Redesigning an antibody Fv against a bacterial four helix bundle protein

The target is a four helix bundle protein from bacteria, possibly one domain of it: MFGFERLNLWKKSMSFVEEIYKISKSFPKEETFGVKMQIRRASISIVLNIAEGSGRKSKKEFSHFLTMAYGSLCEVISLLKICLTQKYISNKVYIKLYEKGEEIAKMLSGTKSKIFHSQLSTLNSKYKTSISQLSTLNSKLK

The starting antibody Fv is: VH: QVQLVQSGAEVAKPGTSVKLSCKASGYTSTNFESQWVKQRPGQGLEWIGTIDTGTGEIGYAQKFQGKATLTADKSSKTVYMHLSSLASEDSAVYYCARFLKINGVNKEYWGQGTSVTVSS VL: DIVMTQSHLSMSTSLGDPVSITCKASQDIKILLAWYQQKPGQSPRRLIYSADTREIGVPDRFTGSGAGTDFTFTISSVQAEDLAVYYCQQQYDEPYTFGGGTKLEIK

Structure prediction before any mutation:
Amino acid sequence: MFGFERLNLWKKSMSFVEEIYKISKSFPKEETFGVKMQIRRASISIVLNIAEGSGRKSKKEFSHFLTMAYGSLCEVISLLKICLTQKYISNKVYIKLYEKGEEIAKMLSGTKSKIFHSQLSTLNSKYKTSISQLSTLNSKLK
Amino acid sequence: QVQLVQSGAEVAKPGTSVKLSCKASGYTSTNFESQWVKQRPGQGLEWIGTIDTGTGEIGYAQKFQGKATLTADKSSKTVYMHLSSLASEDSAVYYCARFLKINGVNKEYWGQGTSVTVSS
Amino acid sequence: DIVMTQSHLSMSTSLGDPVSITCKASQDIKILLAWYQQKPGQSPRRLIYSADTREIGVPDRFTGSGAGTDFTFTISSVQAEDLAVYYCQQQYDEPYTFGGGTKLEIK
């Protein structure tokens, strides 16, 4: 079992991809290489960025991949609006997927925050003589 | 051309019931979502409920629970609204509306409205 | 129930002038808002859905904007045939409630 398979963030993102595939299956034929392809690709990119980031040695690199996962999530949200206004999905489906997207956004943010606090804890144990560096990190967190 | 044709005006006594109809012409789909709206004279629009013949879902505003009952006949493309225990506040025009897909484009269509007058 | 508030019961404007009608939801409804026009003696007609998307056949002078709780309907250049009552409706959660309406009067 790979480490990313234990992350709730990864599991929720996999479930989100499953829902995107389910609702896009019935999209019109003219969208096969349009919105259908684009929304599926963007949703997969969320999962792939989380998985790749979790395998990186540095916490800074992991945080960067989480930022890229958020960008892909924003792509999906934008495509969901297109699907809604074209009436490819119902209002109820839009609300459900939008709210699942918000949940993933909160989990991405929470994971980045845990990375920062881990870095701060490590720096704090090494910098008992340099309080100004700790103050600088705390101001950037705001 | 698609039209939603509603049943004719009703005059009814308090405590009785009426059954209103809304029939689509000029299309072949048997799965549709239809909503019903009330408008009292000089007043705004009030949502009553919806019926979706594709999913079987029916929903009502709480104010109309027990007052209005929605049913559908898919083969005739007709929705019915039964209004029970009529009172003066039920005097209004009742509209039906449907979402219909024509040439790949969804559009909302409205019936002409049915006037219900409750008088002693 | 989600309460939809249109703060102006009526508005008066001149031909060719812009006009904006507002609608406020009692909770976040995302973009799931529609605008209806009802001319005297006629059935309602949907003009805008999903906050900003024109129904097919609706002239470009009609626009919608907003998300969340605050929504605006705009007629960029008022025409004589625009004399009507305008309603917002939230399509987020049942009951799909309407605003109280805003009557547009043309001088």

All structures and outcomes here are computed, so read them as predictions that no experiment has checked.

The first mutant is H:K101R/H:N106P (H: and L: mark the antibody's heavy and light chains, target residues have no prefix, and each chain is numbered sequentially). It is predicted to bind more strongly than the starting design. Both positions lie in CDR-H3. The lysine has no lasting contact with the target, whereas the arginine hydrogen bonds to the backbone of Q86 and K87 and rests against Y88. Its flat guanidinium group, rich in hydrogen bond donors, seems well suited to this target loop. The proline lies against K87 as the asparagine did, and may stiffen CDR-H3. Elsewhere, the H:E57 salt bridge to K92 and the L:Y92 hydrogen bond to E99 drop out. The substitutions share the credit, and both are carried forward.

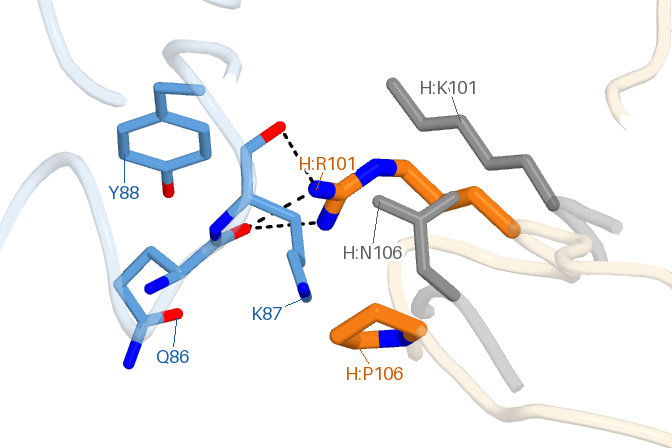
H:K101R/H:N106P beside target Q86, K87 and Y88, with old side chains in gray, new ones in orange and target residues in blue. In every panel, a dashed line is a polar contact in that particular model; a bond that most other predictions lack is treated as absent in the text.

With H:R101M/L:Y49S/L:T53N in place, the antibody's hold is expected to loosen. Methionine cannot make the arginine's hydrogen bonds and only grazes K87. In the light chain framework, serine trades the tyrosine's contacts with T85 and K87 for a hydrogen bond to K87, while L:N53 in CDR-L2 adds one to the T85 backbone. Salt bridges to K87 and K92 appear and the bond to E99 returns, but light chain contacts with L84 and N91 are lost. New polar contacts evidently do not guarantee a better design.

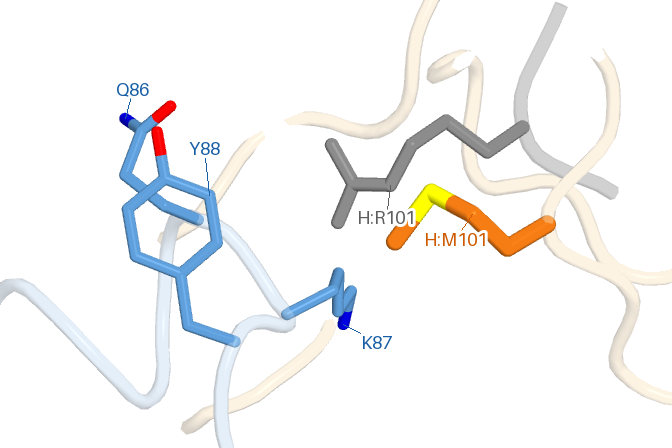
H:R101M beside target Q86, K87 and Y88.

Next is L:Y49Q/L:Y92I, and the predicted verdict is an impaired binder. Glutamine keeps the tyrosine's packing and backbone hydrogen bond at T85, but no longer lies against K87. In CDR-L3, isoleucine meets I95 just as L:Y92 did. Although K87 gains a salt bridge with H:E33, it loses its contacts with H:R101 and H:P106, and L:I31 comes away from L84. Looser packing around K87 may be part of the cost.

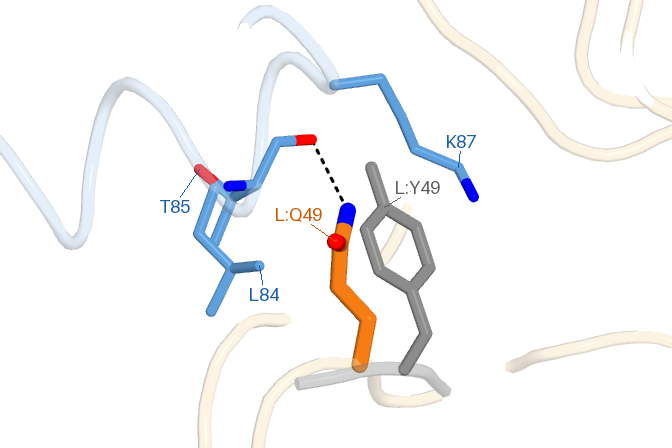
L:Y49Q beside target L84, T85 and K87.

It would seem that H:F99Y/L:K30F leaves modelled affinity far lower. In the best design so far, H:F99 in CDR-H3 sits against K87, and L:K30 in CDR-L1 against Y98. The mutant adds a hydroxyl to the first and replaces the second, a flexible charged side chain, with a rigid ring. It cannot be placed reliably on the target, so there are no new contacts to show which change does the damage.

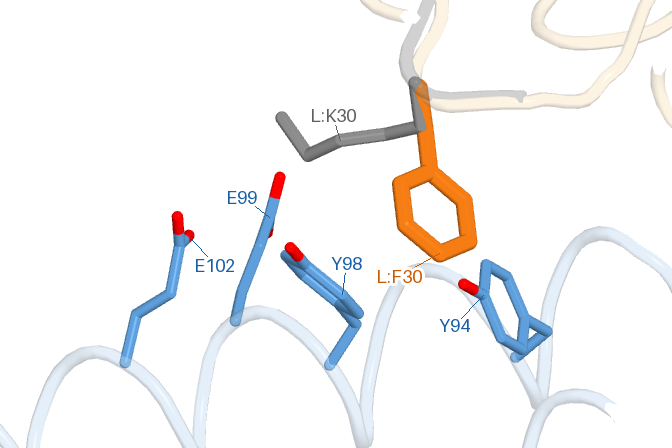
L:K30F laid onto the earlier design's pose, near target Y94, Y98, E99 and E102.

Assessed for binding, L:L32M is predicted to be weaker than the best design so far. This CDR-L1 leucine nestles against L84, N91 and I95, a mostly hydrophobic patch on the target's helices. Methionine keeps all of these and also reaches Y94, so the contacts do not explain the loss. Perhaps its more flexible chain costs more to hold still than a compact, branched leucine.

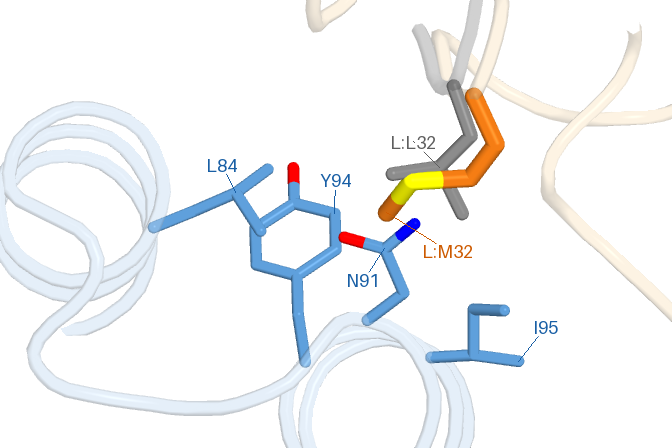
L:L32M beside target L84, N91, Y94 and I95.

When H:R101G/L:S50G is present, the computed hold loosens sharply. Glycine removes the side chain that engages Q86, K87 and Y88, while the serine lost from CDR-L2 only skims L84 and T85. No dependable bound structure emerges. The missing arginine is the obvious suspect, though either glycine could also make its loop too mobile.

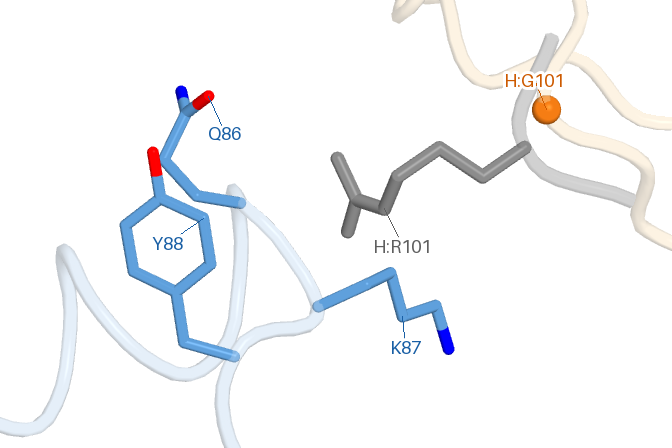
H:R101G beside target Q86, K87 and Y88.

For L:Y92L, the prediction is a poorer binder. Leucine and tyrosine both lean on I95, so the contacts offer no clear reason. The broad ring may cover that helix better. Tyrosine can also hydrogen bond to E99, as it does in the starting design, although that bond is absent from the best design so far.

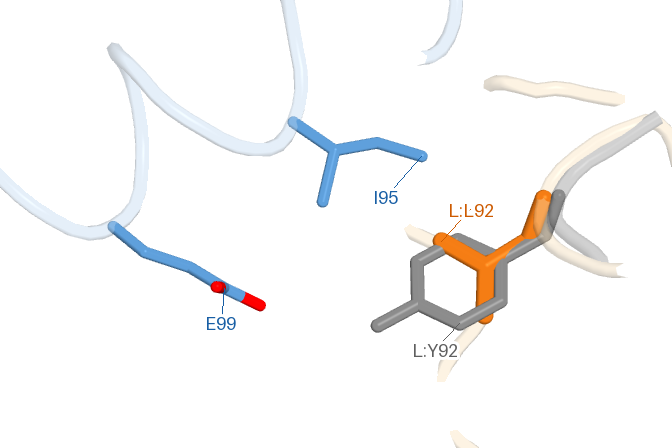
L:Y92L beside target I95 and E99.

H:R101H appears to leave predicted affinity lower. Histidine settles against K87 but gives up the hydrogen bonds to the Q86 and K87 backbone, along with the contact with Y88. Because this substitution comes alone, it shows that the arginine itself matters. The likely reason is that histidine is too short to bring a donor to the same backbone groups.

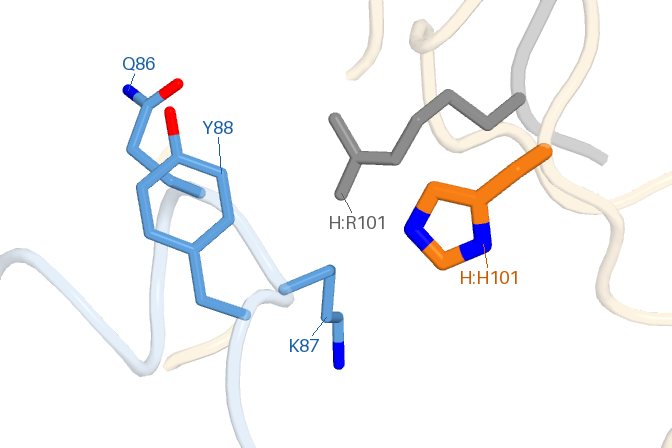
H:R101H beside target Q86, K87 and Y88.

The H:F99W mutant is computed to bind more strongly than the best design so far. Tryptophan lies against K87 as phenylalanine did, and its larger, electron-rich ring plausibly makes a better surface for a lysine. The surroundings shift too: L:Y49 comes off K87, while the H:E57 salt bridge to K92 and the L:Y92 hydrogen bond to E99 return. Some of the gain may therefore be indirect. H:F99W is carried forward.

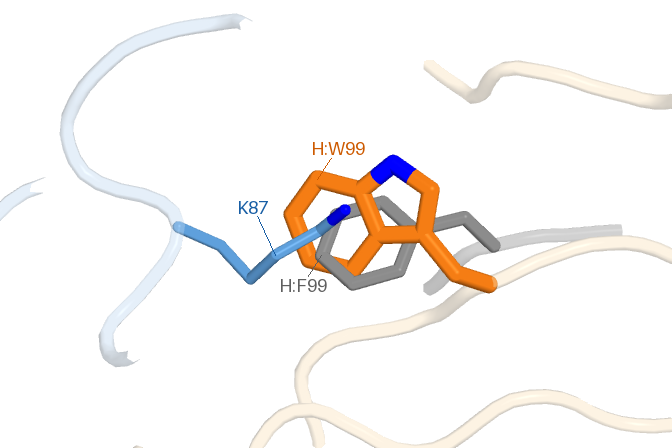
H:F99W beside target K87.

With H:E33D/L:Q91L, the hold on the target is expected to stay about the same. In CDR-H1, the glutamate has no consistent partner and the aspartate only brushes K87. Position L:91 in CDR-L3 hydrogen bonds to N91 through its own backbone, which leucine can do as well as glutamine. H:R101 gains a salt bridge to E30 and hydrogen bonds to Q86 and Y88, but loses its bond to the K87 backbone, and H:P106 leaves K87. These changes may cancel out, and the mutant is not kept.

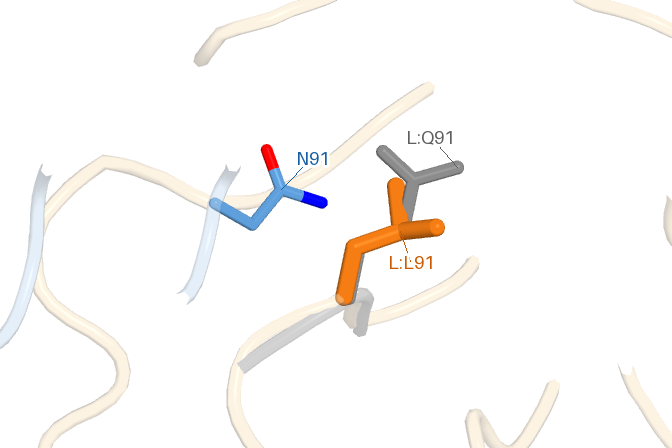
L:Q91L beside target N91.

Next is H:L100V/L:S50A/L:Q91L, and the predicted verdict is an improved binder. The contacts do not show why. Neither leucine nor valine at H:100 in CDR-H3 stays in touch with the target, alanine skims L84 and T85 as serine did, and L:91 keeps its backbone bond to N91. Subtler effects on loop shape or on packing within the antibody are possible, but no one substitution can take the credit. All three are carried forward.

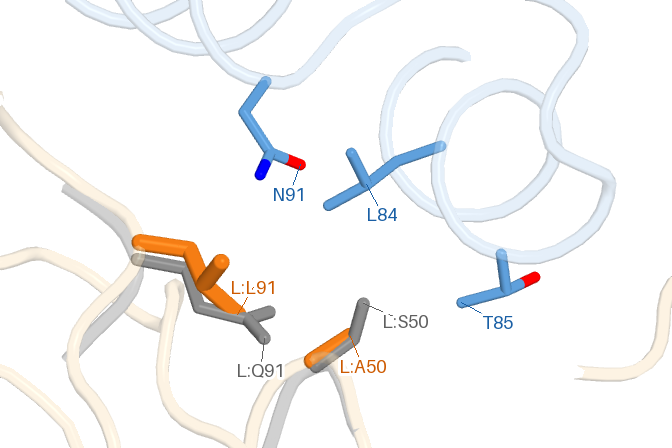
L:S50A/L:Q91L beside target L84, T85 and N91.

It would seem that H:R101N/L:L32F/L:Y92Q leaves computed affinity much lower. The original residues are all well engaged: H:R101 with the target loop, L:L32 with L84, N91, Y94 and I95, and L:Y92 with I95 and E99. The mutant's placement is too uncertain to read contacts from. Asparagine may be too short, phenylalanine too bulky and glutamine a poor stand-in for a ring, but their effects cannot be separated.

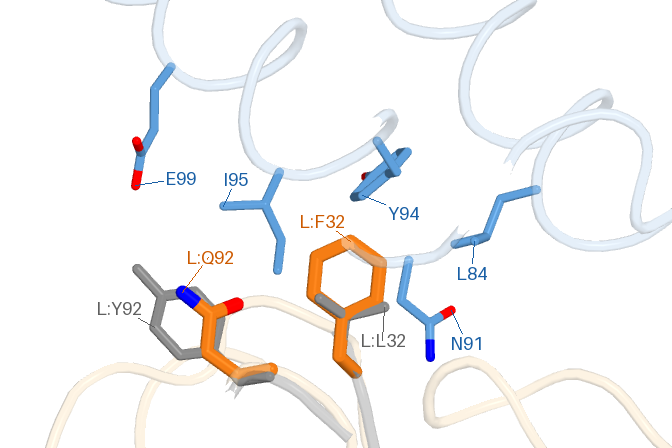
L:L32F/L:Y92Q laid onto the earlier design's pose, near target L84, N91, Y94, I95 and E99.

Assessed for binding, H:G104Y/L:E55Q is predicted to roughly match the best design so far. The CDR-H3 glycine hardly reaches Q86, whereas tyrosine extends to lie against E30. Position L:55 in CDR-L2 has no regular target partner either way. H:R101 exchanges its bond to the K87 backbone for other contacts along the loop, and K87 parts from both H:P106 and the similarly charged L:R46. A new contact and less repulsion bring no net gain, perhaps because of those losses, and the mutant is set aside.

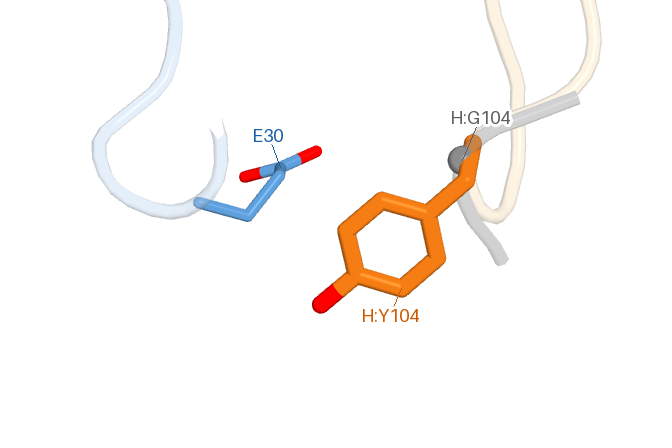
H:G104Y beside target E30.

When H:P106G/L:Y49F is present, the modelled hold loosens. Proline lies against Q86 and K87, and glycine keeps neither contact. Phenylalanine still covers T85 but lacks the hydroxyl that bonds to its backbone. H:R101 also loses its grip on Y88 and the K87 backbone, which would fit a floppier CDR-H3. The separation of L:R46 from K87 apparently does not compensate, and either substitution could be responsible.

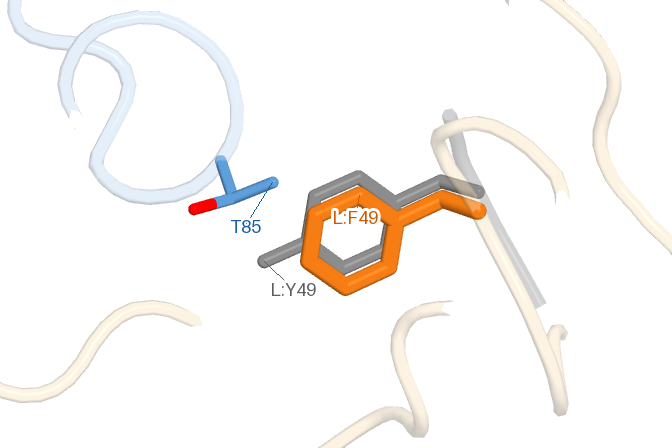
L:Y49F beside target T85.

The best design overall is H:F99W/H:L100V/H:K101R/H:N106P/L:S50A/L:Q91L. It is predicted to bind far better than the starting antibody, with a confidently modelled interface. Its sequence is: VH: QVQLVQSGAEVAKPGTSVKLSCKASGYTSTNFESQWVKQRPGQGLEWIGTIDTGTGEIGYAQKFQGKATLTADKSSKTVYMHLSSLASEDSAVYYCARWVRINGVPKEYWGQGTSVTVSS VL: DIVMTQSHLSMSTSLGDPVSITCKASQDIKILLAWYQQKPGQSPRRLIYAADTREIGVPDRFTGSGAGTDFTFTISSVQAEDLAVYYCQQLYDEPYTFGGGTKLEIK

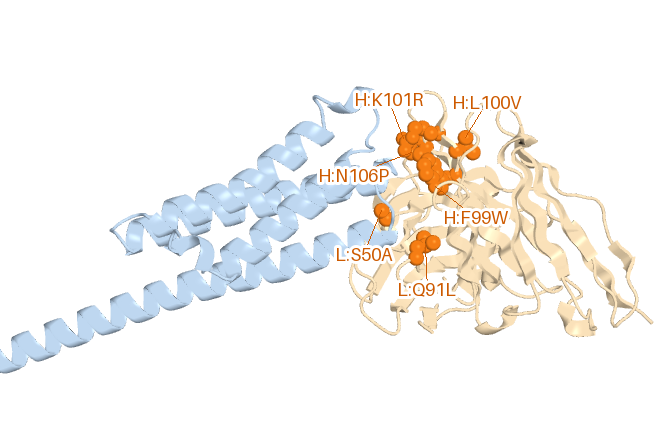
The whole final complex, with the target in pale blue, the antibody in pale orange and the side chains that differ from the start as orange spheres.

The predictions favor a binder that grips both the target's loop at K87 and Y88 and the helices beside it. At the loop, they favor arginine at H:101 to reach the Q86 and K87 backbone and lie against Y88, and tryptophan at H:99 against K87. Single substitutions support both choices. Proline at H:106 and tyrosine at L:49, whose hydroxyl meets the T85 backbone, also look useful, though they are only ever changed alongside other residues.

On the helices, the predictions favor leucine at L:32 for the patch around L84, Y94 and I95, and tyrosine at L:92 for I95 and E99. Position L:91 works through its backbone and accepts glutamine or leucine. Around these, L:K30, L:I31 and L:T53 add packing, while the acidic L:D52 and L:E94 pair with K81 and K92, though none of these is tested alone.

The changes to avoid, on this evidence, are shortening H:R101 or removing its donors, putting glycine in place of an engaged CDR-H3 side chain, swapping the interface tyrosines for smaller residues, enlarging L:L32, and combining H:F99Y with L:K30F. Extra contacts alone do not reliably raise predicted affinity, so keep the side chains that already fit the loop and the helical patch.